Student: The target is autolysin from Clostridium, possibly just one domain: MMKMKKIALGLVTLSMVSILAPATQVYAYYETKKIVIHPVNLLGEQIHGNIEIDAKVVKSSNSDDGYYSFDDPEIQGYRGTKNRIEKISDFKQSNVIVLTEKYECINGTSDVDKKWAYENGNWYYRNINGVYSHGWDKINNTWYFFDAWTSAMKTGWIPWDNKWYYMQADGSMATNAYIGGYYVGSDGAMIS

The starting nanobody, numbered sequentially, is: QVQLVESGGGLVQAEGSLRLSCLVSGDSSAVMSIGWYRQAPGKQREFVARIDADGSITYADSVRGRFTISKDNSKKTLYLQMGSLQPEDTAVYYCRLDLMGAYWGQGTQVTVSS

In silico complex, binder last:
């Protein structure tokens, strides 16, 4: 008994595997297509040259809907995604199909590897996998404060635990100083 | 001014799951902690879970292993994924944010039927 298979189709080709007497027949329509992988880390920085791979295109014969199916190519020191599905309608048709694929750096999960970064007009302290400092962080023996949501380094007066602290223009916490007529002590807290 | 809006409550059968959301609006850059509390009929409001400013997470013993707190910073939204729900989890669930003082949402009802 033939299996009626209306997959959707997205496919190609005519790699139809059987020629049948006129019984009910189910087809999967798909093709293989070369695509180019633009591999980036979780911050969007390229980690390796672009890589051409074969991807399966699964496509309905009755619509423009479909998807690419592939594994991210292996890159030493990084973890990509297996069984990736990318919807075709998310790309403009062009002569070159390029997909940007995010890889996690296998060893980049700790605070030890954080560095200062200037992004979109703000300073951040974060590692290669995009783990950002937030709240208070002591960096090279100096206190800084990062926005609870955006992780942007804050400057100016910060309220914390019913006290006020002043973050200087370079982000460092002021101590033992007058700021606009207010005094902050050795722990940075404003003394009224 | 900070505003907290909870959603995602409803009726669910025992052993079921729900995800609660809390949308945070207003100036909240210096949040000391954000979390969930609940109040069952006739009982005092009790702690459920929180995320502190350093990212550390604390759960009440009664929900540890069954509930997961998380937040999506880009959406300024706090979540509570509740699994293995039991009738004693029935309560109004409140989002709480600690800044210079406490801020509370209006709550969302969770009802777990047997």
């Amino acid at each position: 008994m033939m299996k009626m298979k209306k997959i959707a189709l997205g496919l190609v080709t005519l790699s139809m595997v059987s020629i049948l007497a006129p019984a009910t027949q189910v087809y999967a329509y798909y093709e293989t297509k070369k695509i180019v992988i633009h591999p980036v880390n979780l911050l969007g920085e390229q980690i390796h040259g672009n890589i051409e791979i074969d991807a399966k295109v699964v496509k309905s014969s009755n619509s423009d809907d479909g998807y690419y199916s592939f594994d991210d190519p292996e890159i030493q020191g990084y973890r990509g995604t297996k069984n990736r599905i990318e919807k075709i309608s998310d790309f403009k048709q062009s002569n070159v199909i390029v997909l940007t694929e995010k890889y996690e750096c296998i060893n980049g999960t700790s605070d030890v590897d954080k560095k200062w970064a200037y992004e979109n007009g703000n300073w951040y302290y974060r590692n290669i996998n995009g783990v950002y400092s937030h709240g208070w962080d002591k960096i090279n023996n100096t206190w800084y404060f990062f926005d609870a949501w955006t992780s942007a380094m804050k400057t100016g007066w910060i309220p914390w635990d019913n006290k006020w602290y002043y973050m200087q223009a370079d982000g460092s916490m002021a101590t033992n100083a007058y700021i606009g007529g207010y005094y902050v002590g050795s722990d940075g807290a404003m003394i009224s | 001014q900070v505003q907290l809006v909870e959603s995602g409550g409803g009726l669910v059968q025992a052993e079921g799951s729900l995800r609660l959301s809390c949308l945070v609006s207003g100036d909240s850059s210096a949040v000391m902690s954000i979390g969930w509390y609940r109040q069952a009929p006739g009982k005092q409001r009790e702690f459920v879970a929180r995320i502190d400013a350093d990212g550390s997470i604390t759960y009440a013993d009664s929900v540890r292993g069954r509930f997961t707190i998380s937040k999506d910073n880009s959406k300024k939204t706090l979540y509570l994924q509740m699994g293995s729900l039991q009738p004693e989890d029935t309560a109004v669930y409140y989002c709480r944010l600690d800044l210079m003082g406490a801020y509370w949402g209006q709550g969302t009802q969770v009802t777990v039927s047997s």

Tutor: All structures and effects of substitutions here come from computational prediction, with nothing measured.

Student: What does the first trial, S28->V + M32->E + I57->T, do?

Tutor: In the binder's CDR1, S28 hydrogen-bonds to target W149, and M32 rests against target W160 and D161. I57 in CDR2 has no steady contact. Predicted affinity is lower than for the start, our reference. No reliable pose emerges, but losing the serine hydroxyl may cost a hydrogen bond.

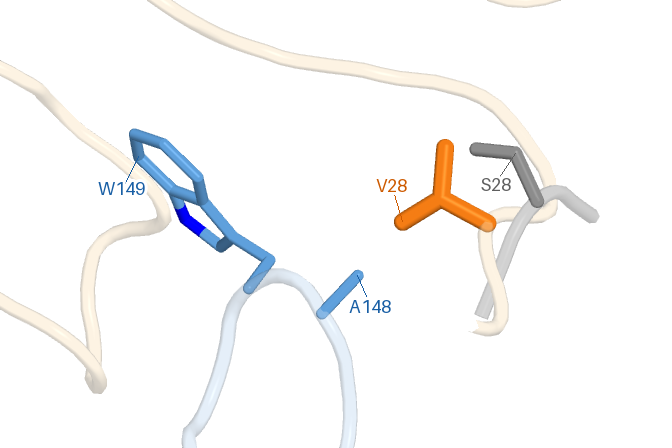
S28->V is shown near target A148 and W149, with the old side chain gray, the new one orange and target residues blue. Here and below, any dashes link polar atoms that lie close in one sampled model; the discussion ignores those that don't recur across predictions.

Student: What about V31->Y + G55->H + M100->A?

Tutor: V31 touches target A148, G55 has no regular partner, and M100 in CDR3 lies against target P159 and N162. The trial is predicted to weaken binding. The pose is uncertain; alanine may be too short to replace methionine's packing.

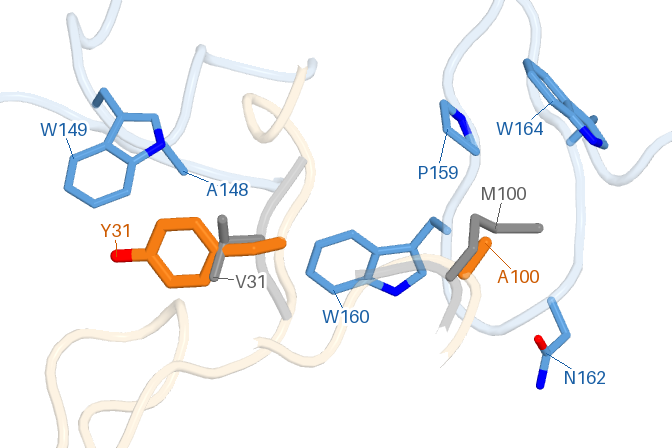
M100->A and V31->Y appear with target A148, W149, P159, W160, N162 and W164.

Student: And S29->R + A53->V?

Tutor: S29 sits against target D147 and forms a backbone-to-backbone hydrogen bond with A148. A53 in CDR2 touches target W160. This variant is predicted to bind worse, with no dependable pose. Arginine might seem suited to D147, but its bulk may not fit.

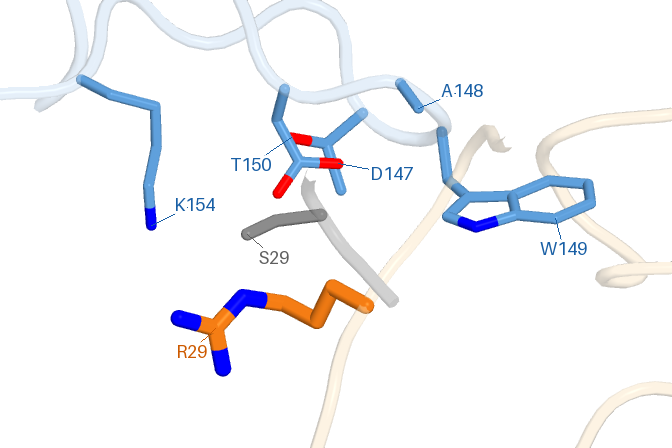
S29->R is overlaid on the earlier pose, near target D147, A148, W149 and K154.

Student: How does S29->T + A53->V + M100->I fare?

Tutor: The old residues contact target D147 and A148, W160, and P159 and N162, respectively. Predicted affinity is lower, and the placement is unclear. All three new side chains branch near the backbone, which could crowd these sites.

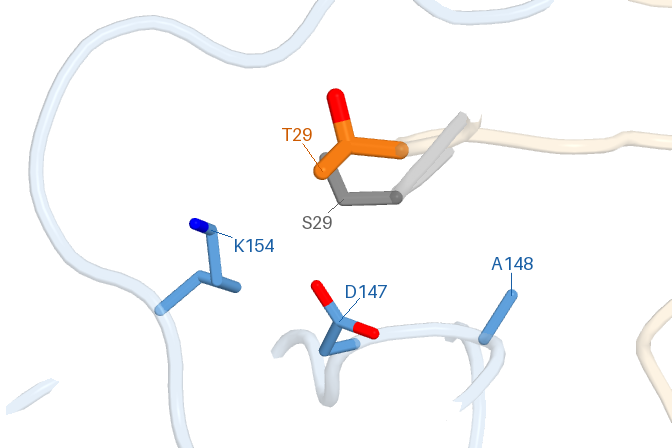
S29->T is overlaid on the earlier pose beside target D147, A148 and K154.

Student: What happens with M32->E + D54->N?

Tutor: M32 packs against target W160 and D161, while D54 has no stable contact. The pair is predicted to strengthen binding and becomes the reference. E32 keeps the W160 contact and hydrogen-bonds to D161's backbone, perhaps offsetting their like charges. N54 grazes target H134, and binder V31 gains contact with W149. E32 also appeared in the first trial, so its companions evidently matter.

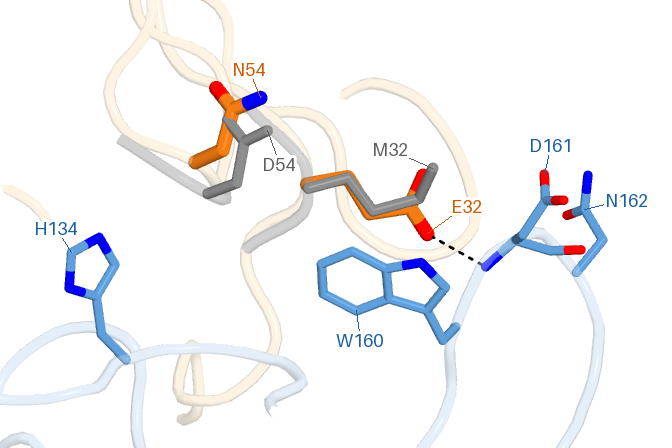
M32->E and D54->N are shown with target H134, W160, D161 and N162.

Student: What of A30->F + D98->K + M100->Q?

Tutor: A30 in CDR1 touches target F145 and P159, D98 in CDR3 has no steady partner, and M100 now meets target P159, N162 and W164. Predicted affinity is higher, so all three carry forward.

F30 reaches target F145, K154, I158 and P159, plausibly covering a largely hydrophobic patch that alanine leaves exposed. K98 brushes D161, putting a positive charge near that target acid. These gains may outweigh the losses: Q100 keeps only P159, V31 loosens from A148 and W149, and A53 loses a backbone hydrogen bond to H134.

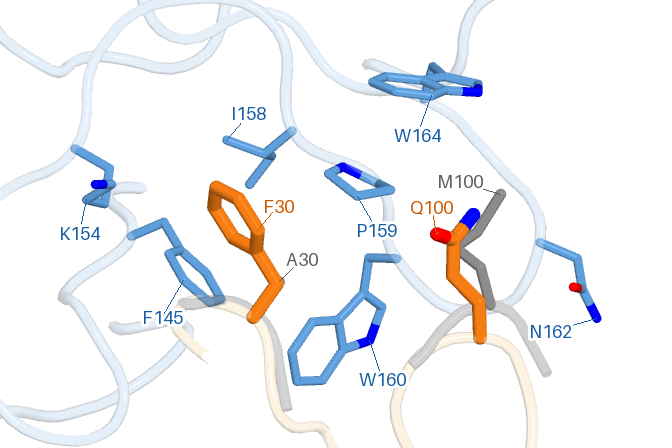
A30->F and M100->Q appear with target F145, K154, I158, P159, N162 and W164.

Student: Next is F30->A + E32->R + Q100->P.

Tutor: F30 covers the target's F145 patch, E32 contacts W160 and D161, and Q100 touches P159. Binding is predicted to be much worse. No pose is trustworthy, though removing the ring probably uncovers the patch, and arginine's possible attraction to D161 brings no rescue.

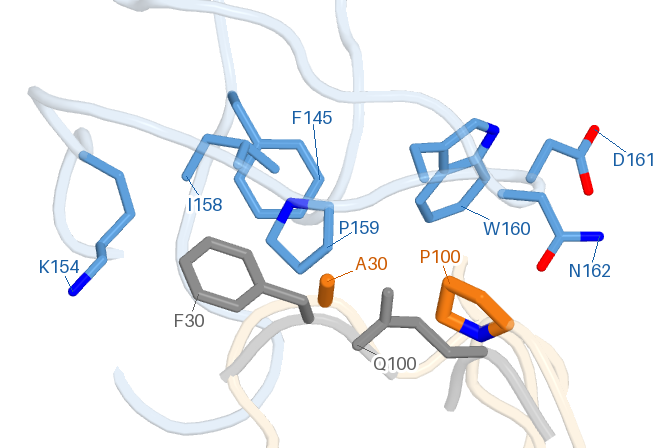
F30->A and Q100->P are shown with target F145, K154, I158, P159 and N162.

Student: And F30->M + E32->D + N54->M?

Tutor: F30 and E32 hold those same contacts, and N54 skims target H134. Predicted affinity is far lower, without a settled pose. Methionine may pack less well than a flat ring, and aspartate may fall short of D161's backbone.

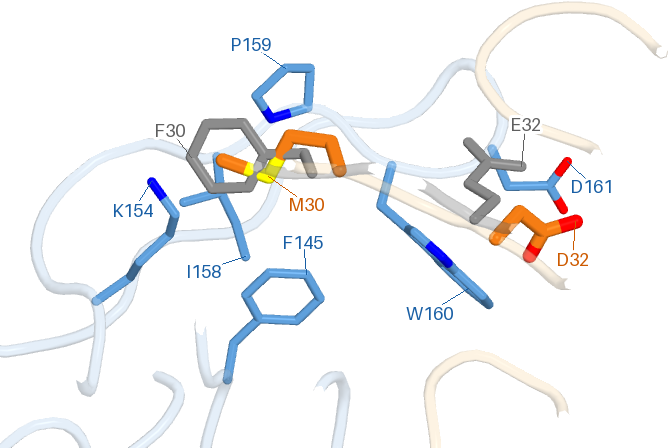
F30->M and E32->D appear with target F145, I158, P159, W160 and D161.

Student: What does A53->F + N54->S + Q100->E do?

Tutor: These binder residues touch target W160, H134 (lightly) and P159, respectively. The trial is predicted to weaken binding greatly. F53 lies against A148 and W149 instead, S54 has no lasting contact, E100 keeps P159, and V31 regains W149. The contacts give no clear explanation, though another acid may be unwelcome near target D161.

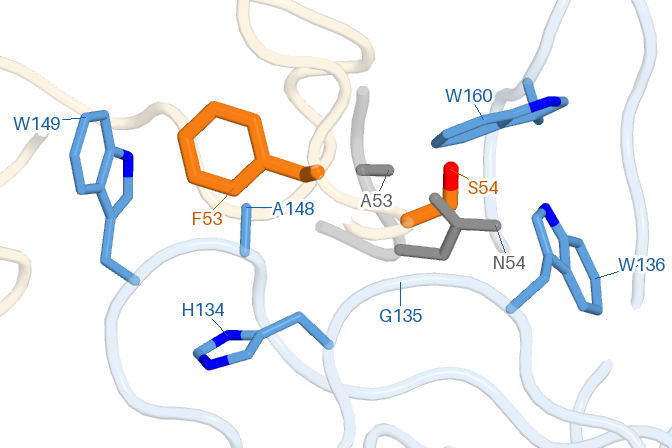
A53->F and N54->S are shown with target H134, A148, W149 and W160.

Student: How about F30->A + V31->G + N54->Q?

Tutor: F30 sits on the target's F145 patch, V31 grazes A148, W149 and W160, and N54 grazes H134. The variant is predicted to bind far worse. Its pose is unresolved; the missing ring is again suspect, and glycine could loosen CDR1.

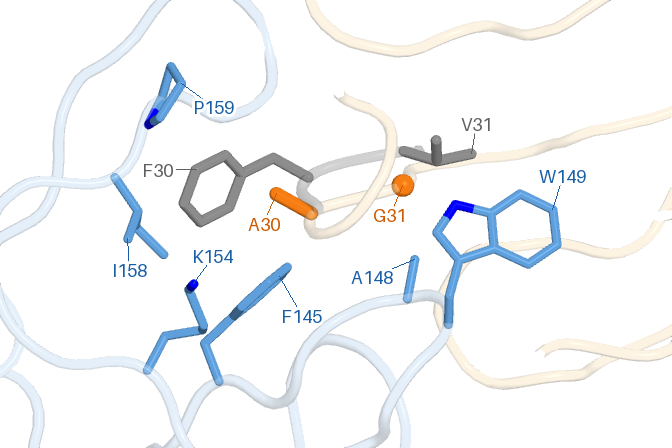
F30->A and V31->G are overlaid on the earlier pose near target F145, A148, W149 and P159.

Student: And S28->A + Q100->M + G101->T?

Tutor: S28 hydrogen-bonds to target W149, Q100 touches P159, and G101 has no steady contact. Predicted affinity is much lower. A28 packs against W149 and keeps the backbone hydrogen bond but loses the side-chain one. M100 reaches P159, N162 and W164, while T101 finds no partner. The lost hydroxyl or a stiffer CDR3 could be responsible.

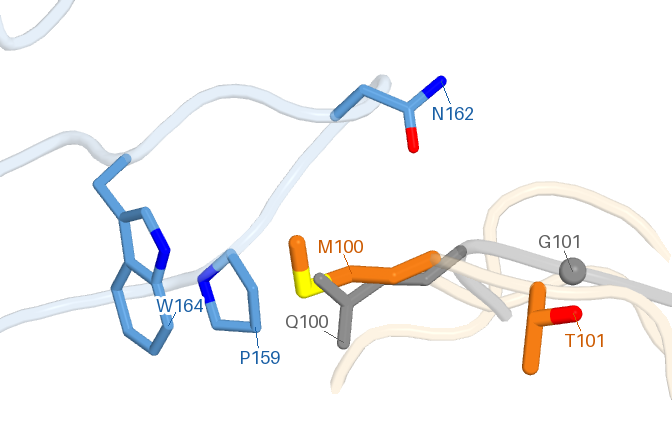
Q100->M and G101->T appear with target P159, N162 and W164.

Student: What about A53->P + T58->K + Q100->M?

Tutor: A53 touches target W160, T58 in CDR2 has no regular contact, and Q100 touches P159. This combination is predicted to bind better and becomes the reference. P53 packs against H134 and A148, K58 has no partner, and M100 spans P159, W160 and N162. Proline may steady CDR2 while methionine covers more surface, but the previous trial shows that M100 alone guarantees nothing.

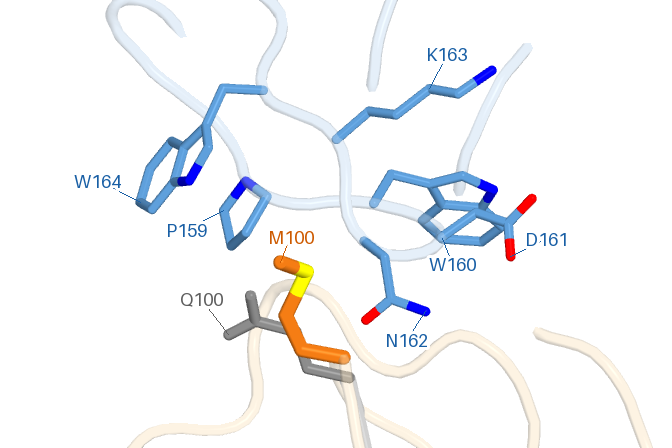
Q100->M is shown with target P159, W160, D161, N162, K163 and W164.

Student: What happens with S29->D + P53->A?

Tutor: S29 now hydrogen-bonds to target D147 as well as A148's backbone, and P53 contacts H134 and A148. The pair is predicted to weaken binding sharply. D29 keeps the backbone bond and forms a salt bridge with K154, but presses against negatively charged D147. A53 returns to W160, and binder framework residue N73 swaps its hydrogen bond from H134 to W149's backbone. Repulsion and lost proline packing may outweigh the salt bridge.

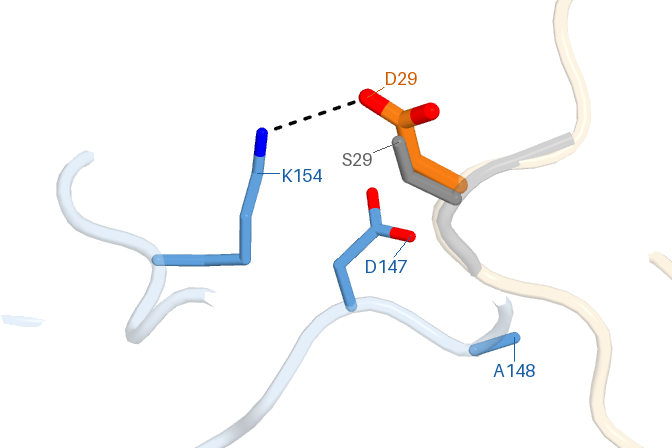
S29->D appears with target D147, A148 and K154.

Student: And V31->I + P53->T + M100->W?

Tutor: V31 touches target W149, P53 meets H134 and A148, and M100 spans P159, W160 and N162. Predicted affinity is lower. I31 adds A148, T53 keeps proline's partners, and W100 trades W160 for K163 and W164. Broader contact does not explain the drop; losing proline's rigidity or the W160 packing might.

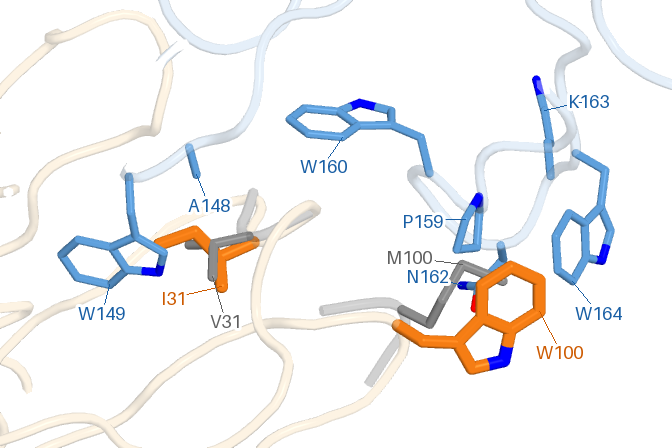
M100->W and V31->I are shown with target A148, W149, P159, W160, K163 and W164.

Student: How does S29->N + F30->W + N54->D fare?

Tutor: S29 bonds to target D147 and A148, F30 covers the F145 patch, and N54 brushes H134. It is predicted to bind much worse. No convincing pose appears, but enlarging two neighboring CDR1 residues may overfill the site.

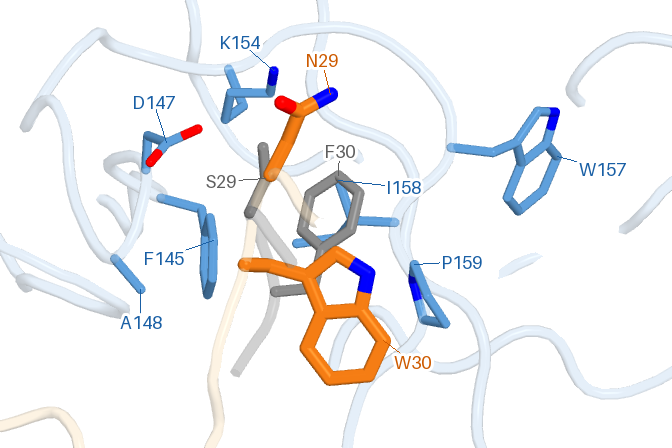
F30->W and S29->N are overlaid on the earlier pose near target F145, D147, K154 and P159.

Student: What of S29->Q + E32->D + P53->L?

Tutor: S29 bonds to target D147 and A148, E32 meets W160 and D161, and P53 touches H134 and A148. Predicted affinity is far lower, with the pose in doubt. Changing side-chain length could disturb the hydrogen bonds at both 29 and 32.

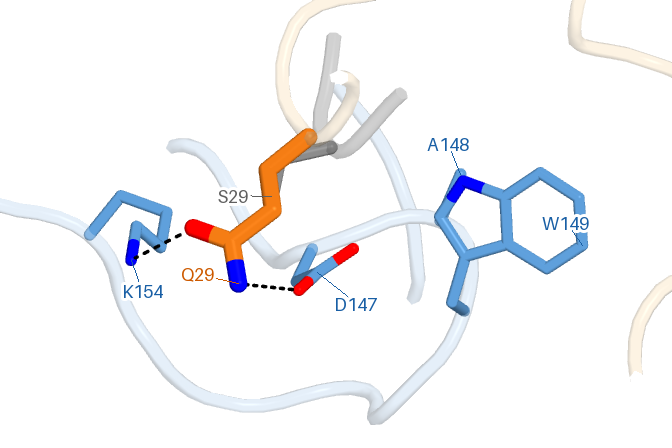
S29->Q appears with target D147, A148, W149 and K154.

Student: And S29->R + F30->Y?

Tutor: S29 holds target D147 and A148, and F30 lies on F145, K154, I158 and P159. These substitutions are predicted to weaken binding greatly. Without a reliable pose, I cannot separate arginine's bulk from tyrosine's added hydroxyl.

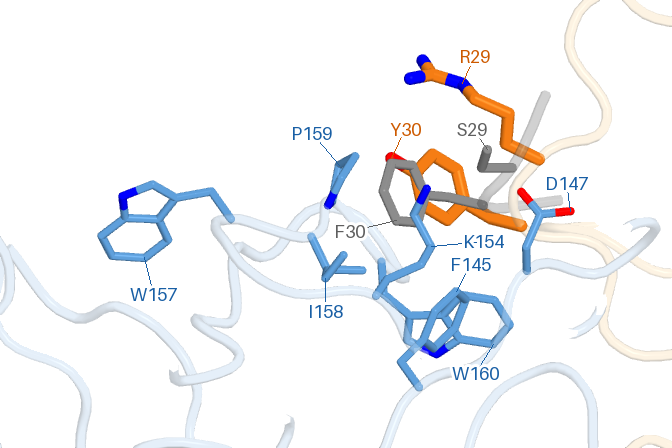
F30->Y and S29->R are shown with target F145, D147, K154, I158 and P159.

Student: What about S29->K + F30->H + M100->V?

Tutor: S29 and F30 have those same partners, and M100 covers target P159, W160 and N162. Predicted affinity is much lower, and the pose is undetermined. Lysine may be too long, histidine too polar, or valine too short.

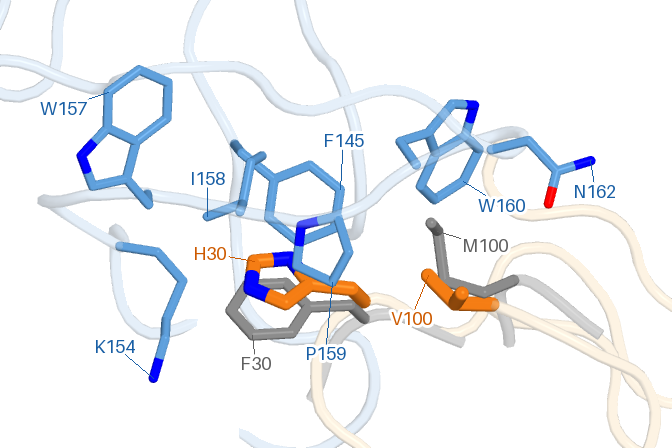
F30->H and M100->V are overlaid on the earlier pose near target F145, I158, P159, W160 and N162.

Student: Which design is best overall?

Tutor: The one carrying A30->F + M32->E + A53->P + D54->N + T58->K + D98->K. It is predicted to bind far better than the start, with moderate confidence in its interface: QVQLVESGGGLVQAEGSLRLSCLVSGDSSFVESIGWYRQAPGKQREFVARIDPNGSIKYADSVRGRFTISKDNSKKTLYLQMGSLQPEDTAVYYCRLKLMGAYWGQGTQVTVSS

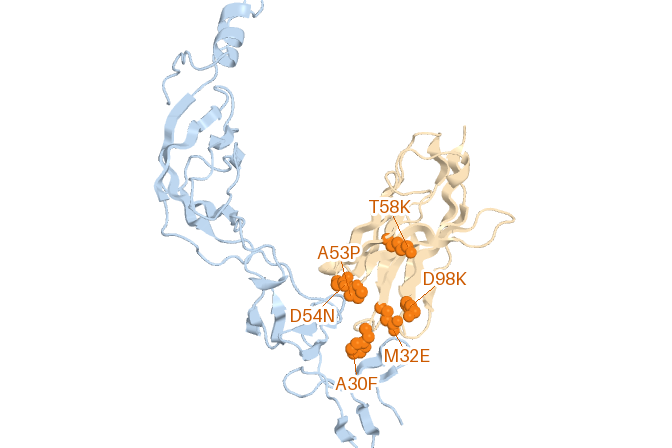
The final complex shows the target in pale blue, the binder in pale orange and side chains that differ from the start as orange spheres.

Student: What does this target want from a binder?

Tutor: The predictions favor an interface led by CDR1: serines at 28 and 29 hydrogen-bonding to target W149, D147 and A148, phenylalanine at 30 on the F145, I158 and P159 patch, and glutamate at 32 reaching D161's backbone. Binder V24, V31, N73 and K76 surround target W149. Elsewhere they favor compact proline at 53 against H134 and A148, lysine at 98 forming a salt bridge with D161, and flexible methionine at 100 across P159, W160 and N162.

They disfavor losing the hydroxyl at 28, larger or charged residues at 29, replacing F30 even with another aromatic, shortening E32, and bulk at 53. Every trial combines substitutions, so each single-position preference remains an inference.